# Side-chain replacements in a minibinder for an HU family protein

The target is an HU family DNA-binding protein from Candidatus Acetothermia bacterium.

Target sequence: MNKGEFIDRLSDSANLTKKEARQLLDSVLDLVSDSLQHGEEVKLVGFGKFGVRARRASSRINPQTKKPIQVAAKVVPLFKPGKELKSLVEKNLKVTAKGGVARK

Starting minibinder: GNNDEEASPEERAEAIRIARKLARKFKKELKKEGELGNPEAVRRTAKITARIVMIFFGPGVRDIVIDAAEKVLLS

The two are predicted to dock like this:
Amino acid sequence: MNKGEFIDRLSDSANLTKKEARQLLDSVLDLVSDSLQHGEEVKLVGFGKFGVRARRASSRINPQTKKPIQVAAKVVPLFKPGKELKSLVEKNLKVTAKGGVARK
Amino acid sequence: GNNDEEASPEERAEAIRIARKLARKFKKELKKEGELGNPEAVRRTAKITARIVMIFFGPGVRDIVIDAAEKVLLS
Repeated sequence: MNKGEFIDRLSDSANLTKKEARQLLDSVLDLVSDSLQHGEEVKLVGFGKFGVRARRASSRINPQTKKPIQVAAKVVPLFKPGKELKSLVEKNLKVTAKGGVARK
Repeated sequence: GNNDEEASPEERAEAIRIARKLARKFKKELKKEGELGNPEAVRRTAKITARIVMIFFGPGVRDIVIDAAEKVLLS
């Protein structure tokens, strides 16, 4: 499901016009992005938490030269699912014999 | 946390600040559409603003954020 399809479903479920559903969704995403760019967390009770974390500098081997290369530290966004979201997924989905995901 | 469904005074102040910021953005759209003088458009816009803010702060802030948004839209 892409963003446009999500907006259509939001419009139907929330009894909004497509324009209003787009305004709502874009504003929610912008508020999350604005908080993360300032290093602040966004906790959505019943869903999860958006935040940032430091990825430390590391040394890796260049596969062509066999020499170390330095990989710089950076800050990355993350999402930590809350208990309710984890439980919803666990209740309705299963691990297949090949280690994939299927509906129960 | 405040899982008790009532926002703290600090959270209520932040909810109002965000509601005003969103309302200023939506006011520009209403102005472009010639709808600032339409009470139904203003009220509908204030309700959309409140729906957004309640996602972050819970349902207890609804009335204060509608009021804040309407004041901006009507200013």

Nothing here rests on measurement: every structure and outcome is a computed prediction.

## Trial 1: I52L

The I52L variant is predicted to bind far worse than the starting design, which remains the baseline. Ile52, in the binder's second helix, rests against Leu24 and Ser27 of a target helix. With leucine, the binder has no reliable placement on the target. Since the side chains are isomers, shape is the likely cause: isoleucine branches at the β-carbon, next to the backbone, and leucine one carbon farther out.

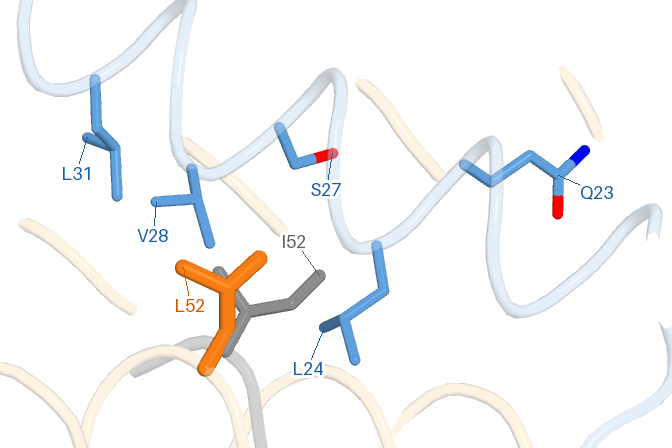
I52L, with the old side chain gray, the new one orange, and target residues Gln23, Leu24, Ser27, Val28 and Leu31 blue. Throughout, dashed lines are the polar contacts of just the one model drawn; only those that persist from model to model count as bonds in the text.

## Trial 2: E10S

Following E10S, predicted binding is essentially unaltered, and the replacement is not kept. Neither glutamate nor serine at this first-helix position makes lasting contact with the target. A hydrogen bond appears elsewhere, between binder Glu29 and target Gln23, without evident benefit.

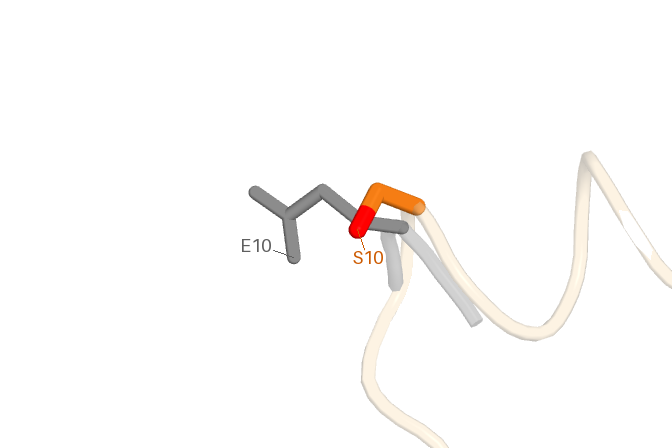
E10S, with no target residue near enough to be drawn.

## Trial 3: I52E/I55L

Relative to the baseline, I52E/I55L greatly weakens the modelled association and is discarded. In the baseline, Ile52 meets target Leu24 and Ser27, while Ile55, one turn along, grazes target Leu24, Val28 and Leu44. The variant finds no convincing binding mode. Burying a carboxylate on this largely nonpolar surface is probably costly, although Leu55 may also contribute.

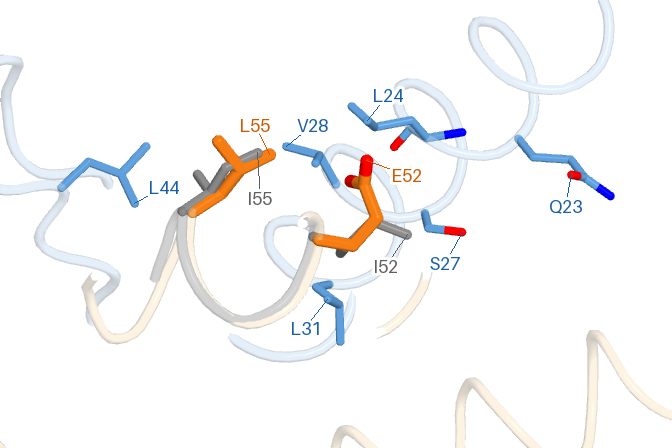
I52E/I55L laid onto the earlier design's pose, near target Leu24, Ser27, Val28 and Leu44.

## Trial 4: I52V/I55V

The I52V/I55V variant is predicted to bind better and becomes the baseline. Val52 preserves the contacts with target Leu24 and Ser27, and Val55 settles against target Val28 and Leu44, which isoleucine only brushed. Valine keeps the β-branch but is one carbon smaller, so it may let the helix seat more closely. The gain belongs to the pair, as neither replacement is tested alone.

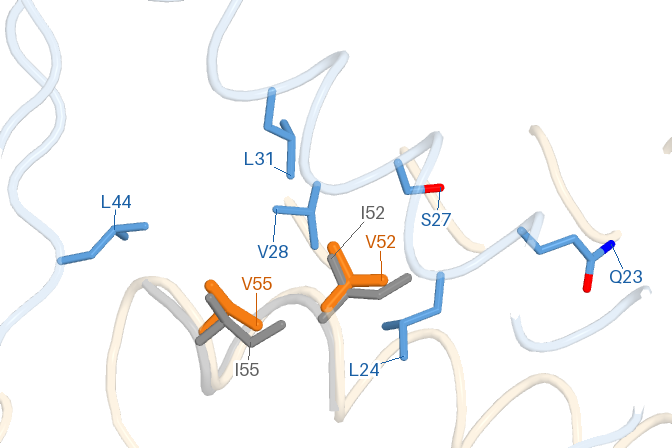
I52V/I55V beside target Leu24, Ser27, Val28 and Leu44.

## Trial 5: R51M

Following R51M, predicted binding is enhanced, and Met51 joins the baseline. Arg51, in the second helix, donates a hydrogen bond to the backbone of target Ala14. Methionine instead lies against target Leu16, in a loop, and Leu24. Covering these leucines with a flexible, nonpolar side chain apparently outweighs losing both the hydrogen bond and the contact between binder Phe26 and target Gln23.

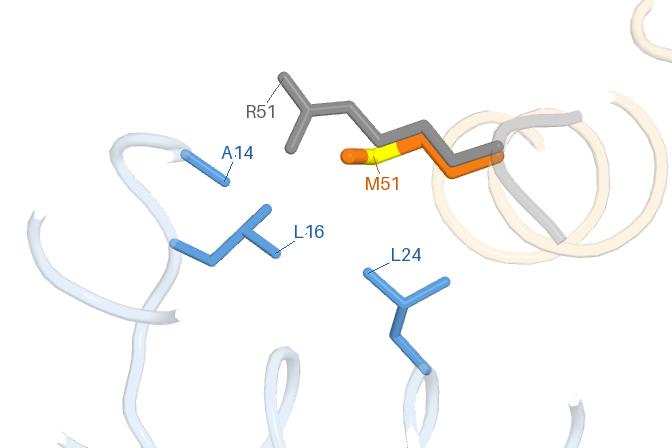
R51M with target Ala14, Leu16 and Leu24.

## Trial 6: N2F/F56R

Compared with the baseline, N2F/F56R sharply weakens the computed association and is dropped. Asn2, in the binder's N-terminal loop, has no persistent partner. Phe56, in the second helix, occupies a hydrophobic patch formed by the target's helical Val28, Leu31 and Val32 and its strand residues Val42 and Leu44. The variant cannot be placed with confidence. A charge driven into this patch is the likelier cause, though the replacements are not separated.

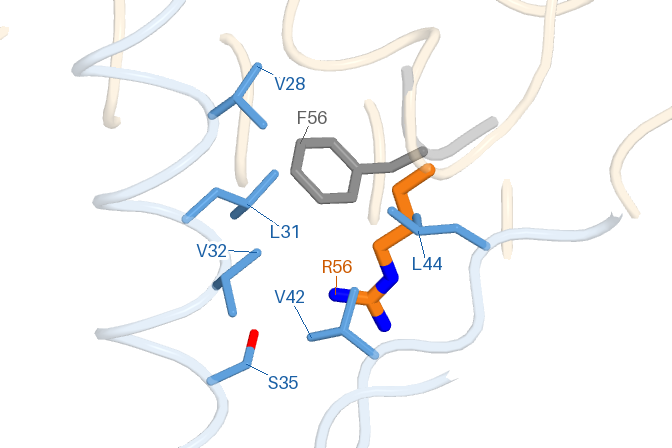
F56R among target Val28, Leu31, Val32, Val42 and Leu44.

## Trial 7: V52F

The V52F variant is expected to bind far worse, so valine stays. In the baseline, Val52 fits against target Leu24, Ser27 and Val28; with phenylalanine, no well-defined complex emerges. The space between the helices seems too tight for a ring. Together with I52L, this suggests a preference for compact, β-branched side chains.

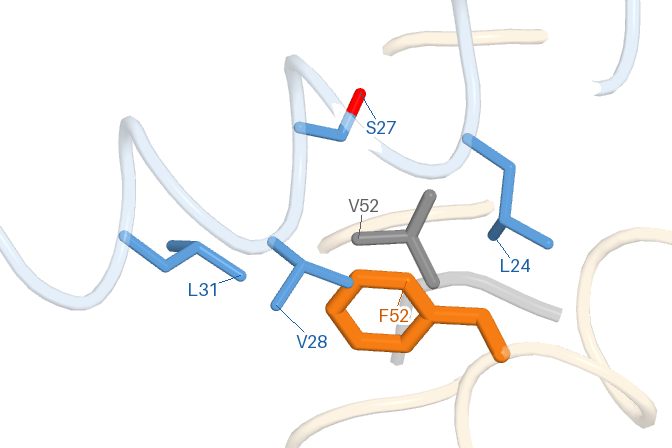
V52F facing target Leu24, Ser27, Val28 and Leu31.

## Trial 8: R44Q/M51R

Following R44Q/M51R, predicted binding is greatly reduced, and the baseline stands. Arg44, in the second helix, lies along target Glu20 and forms a salt bridge with it, while Met51 covers target Leu16 and Leu24. The variant has no dependable orientation. It differs only by R44Q from the design of trial 4, which does dock, so the loss of the salt bridge probably matters beyond the return of Arg51.

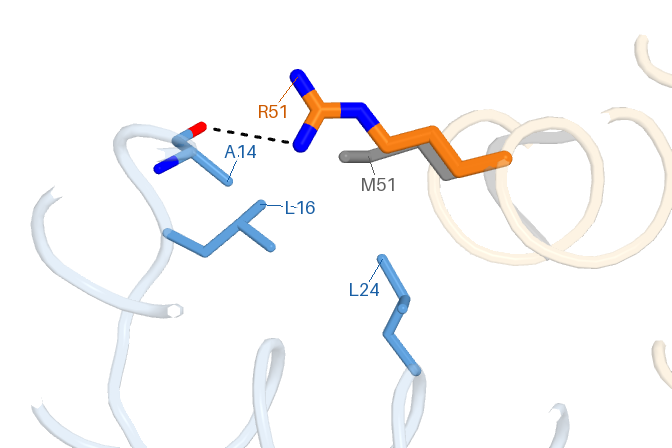
M51R beside target Ala14, Leu16 and Leu24.

## Trial 9: I18T/E33M

Relative to the baseline, I18T/E33M weakens the predicted association and is not retained. Both positions lie in the first helix. Ile18 presses on target Leu31, which the smaller, more polar threonine scarcely reaches. Glu33 forms a salt bridge with target Lys19; methionine still touches that lysine but cannot pair with its charge. Either loss could explain the decline.

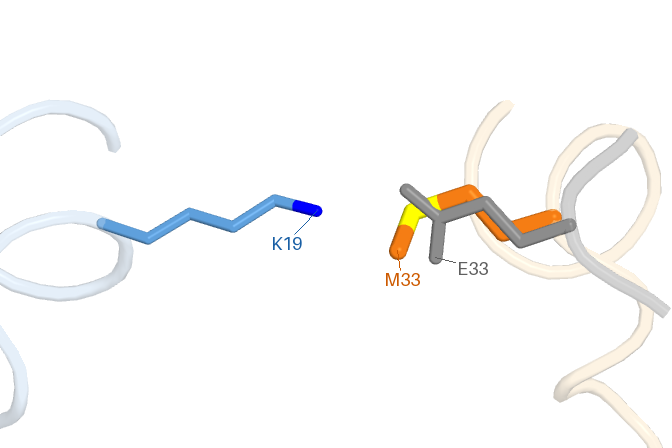
E33M next to target Lys19.

## Trial 10: S75Q

The S75Q variant is predicted to bind about as well as the baseline, which keeps its serine. This is the binder's C-terminal residue, and neither polar side chain engages the target in a sustained way.

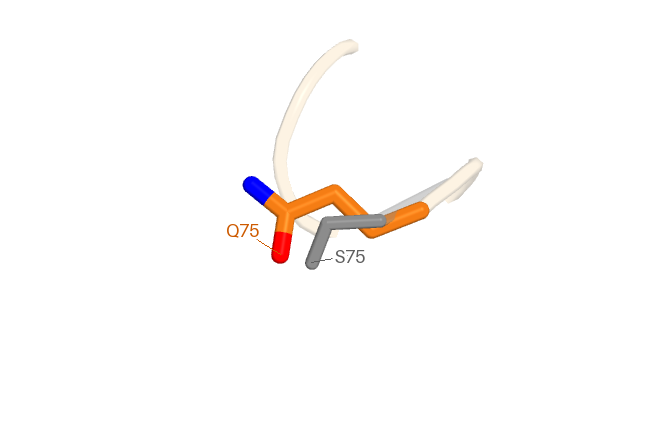
S75Q, with no target residue within drawing distance.

## Trial 11: V52I/F56L

Following V52I/F56L, modelled binding falls steeply, and neither replacement is kept. In the baseline, Val52 contacts target Leu24, Ser27 and Val28, and Phe56 spans the patch between the target's helix and strand. The variant lacks a credible docking arrangement. Ile52 is tolerated in the starting design, albeit with different neighbours, so suspicion falls mainly on Leu56: it is hydrophobic but may lack the ring's breadth and reach.

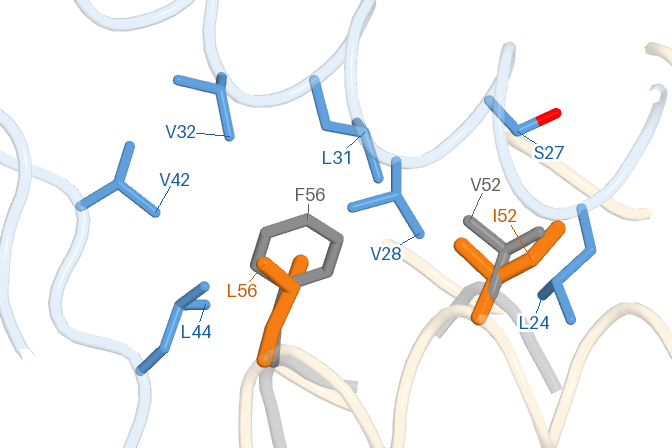
V52I/F56L with target Leu24, Ser27, Val28, Leu31, Val32, Val42 and Leu44.

## Trial 12: G1R/V55M

Against the baseline, G1R/V55M greatly weakens the computed association and is set aside. Gly1, at the binder's N-terminus, makes no regular target contact, whereas Val55 nestles against target Val28 and Leu44. The variant's position on the target is uncertain. Methionine's length plausibly crowds a site that suits valine, although an effect of Arg1 cannot be excluded.

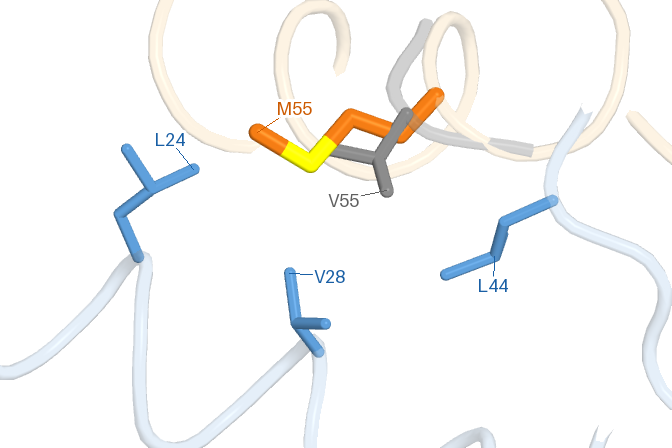
V55M near target Leu24, Val28 and Leu44.

## Trial 13: F26Y/I48V

The F26Y/I48V variant is predicted to bind better and becomes the baseline. Phe26, in the first helix, only skims target Ser27. Tyrosine adds a hydroxyl, hydrogen-bonds to Ser27 and the backbone of target Gln23, and also leans on Gln23.

In the second helix, Ile48 contacts target Leu16 and Glu20, whereas Val48 contacts Glu20 and Leu24. Binder Val52 meanwhile loses its contact with target Val28. The new hydrogen bonds are an attractive explanation, but their effect cannot be separated from the repacking at position 48.

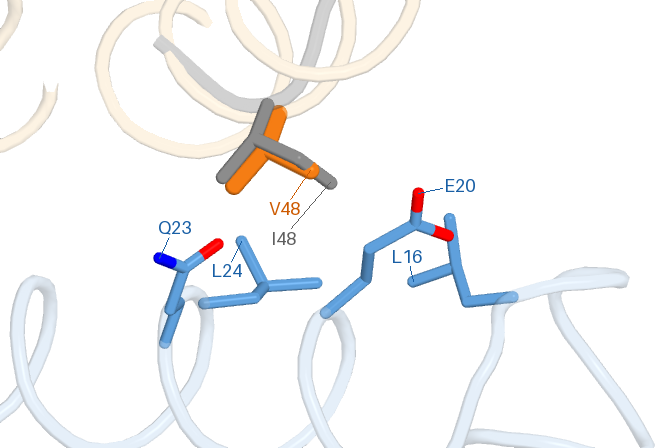
I48V with target Leu16, Glu20, Gln23 and Leu24.

## Trial 14: I18Y/E33A

Following I18Y/E33A, predicted binding is much reduced, leaving the baseline unchanged. Binder Ile18 contacts target Leu31 and binder Glu33 pairs with target Lys19, but the variant yields no trustworthy complex. Tyrosine may be too bulky beside Leu31, and alanine cannot form a salt bridge. As in trial 9, both positions change together, so their individual importance is unresolved.

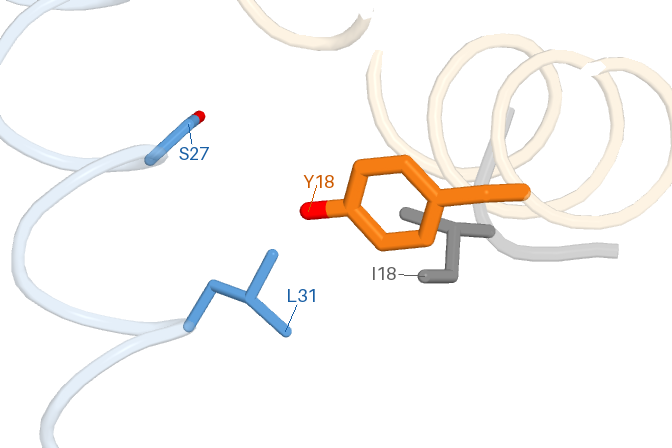
I18Y beside target Ser27 and Leu31.

## Trial 15: S75Q

Tried again on the current baseline, S75Q leaves the predicted association much the same and is not carried forward. The binder's terminal residue still has no steady partner on the target, whether it is serine or glutamine.

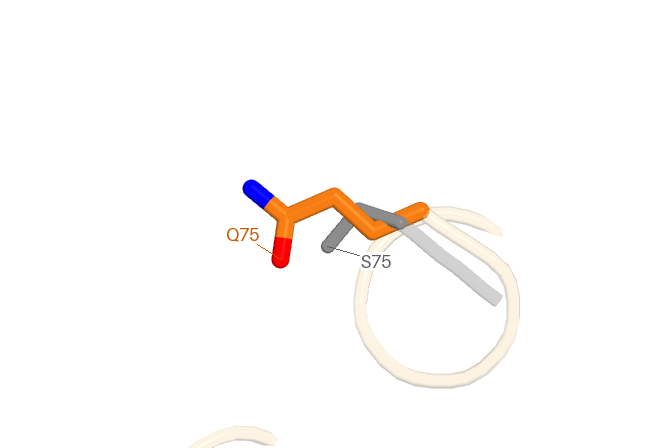
S75Q, with no target residue close enough to show.

## Trial 16: L22I/Y26V

The L22I/Y26V variant is predicted to bind far worse and is rejected. In the first helix, Leu22 grazes target Ser27, and Ile22 touches Ser27 and Leu31 just as lightly. Val26 still contacts target Gln23 but loses tyrosine's hydrogen bonds, the likeliest source of the decline, though L22I may share in it. A salt bridge from binder Lys21 to target Asp34 and renewed contact between binder Val52 and target Val28 do not compensate.

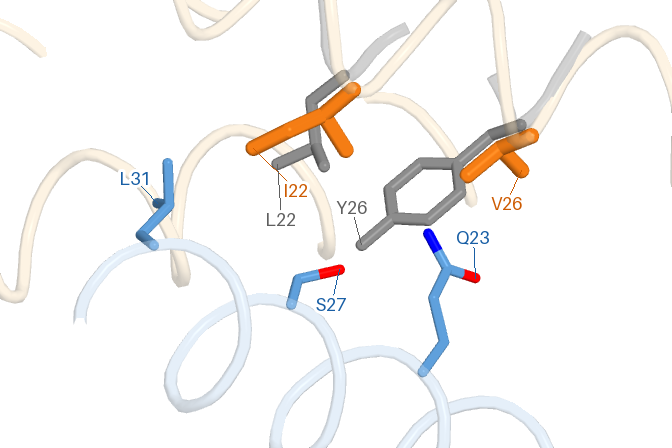
L22I/Y26V near target Gln23, Ser27 and Leu31.

## The resulting design: F26Y/I48V/R51M/I52V/I55V

The best design overall is that of trial 13. Its interface is modelled with confidence, and it is predicted to bind far better than the starting design.

Final sequence: GNNDEEASPEERAEAIRIARKLARKYKKELKKEGELGNPEAVRRTAKVTAMVVMVFFGPGVRDIVIDAAEKVLLS

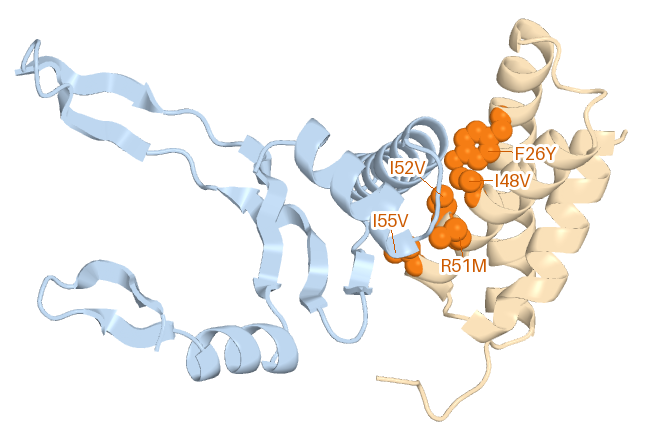
The whole final complex, with the target pale blue, the binder pale orange and the side chains that differ from the start as orange spheres.

## What the predictions favor

The predictions favor a closely fitted nonpolar face on the binder's second helix. Aromatic Phe56 covers target Val28, Leu31, Val32, Val42 and Leu44, and flexible Met51 reaches target Leu16 and Leu24. Small, β-branched side chains suit binder positions 48, 52 and 55, which follow the target helix from Glu20 to Val28, although each valine is introduced as part of a pair.

Around this core, the favored binder has Tyr26 hydrogen-bonding to target Gln23 and Ser27, and aliphatic Ile18 against target Leu31. Its charges complement the target's, with Arg44 opposite target Glu20 and Glu33 opposite target Lys19. The final model also links binder Lys25 to target Asp30 and binder Glu29 to target Gln23, though no trial replaces either.

The predictions disfavor leucine or phenylalanine at binder position 52. Paired replacements also warn against charge at 52 or 56, a long side chain at 55, loss of the rings at 26 and 56, neutralizing Arg44, and changing Ile18 and Glu33 together. The polar exchanges at positions 10 and 75, away from the interface, make little predicted difference.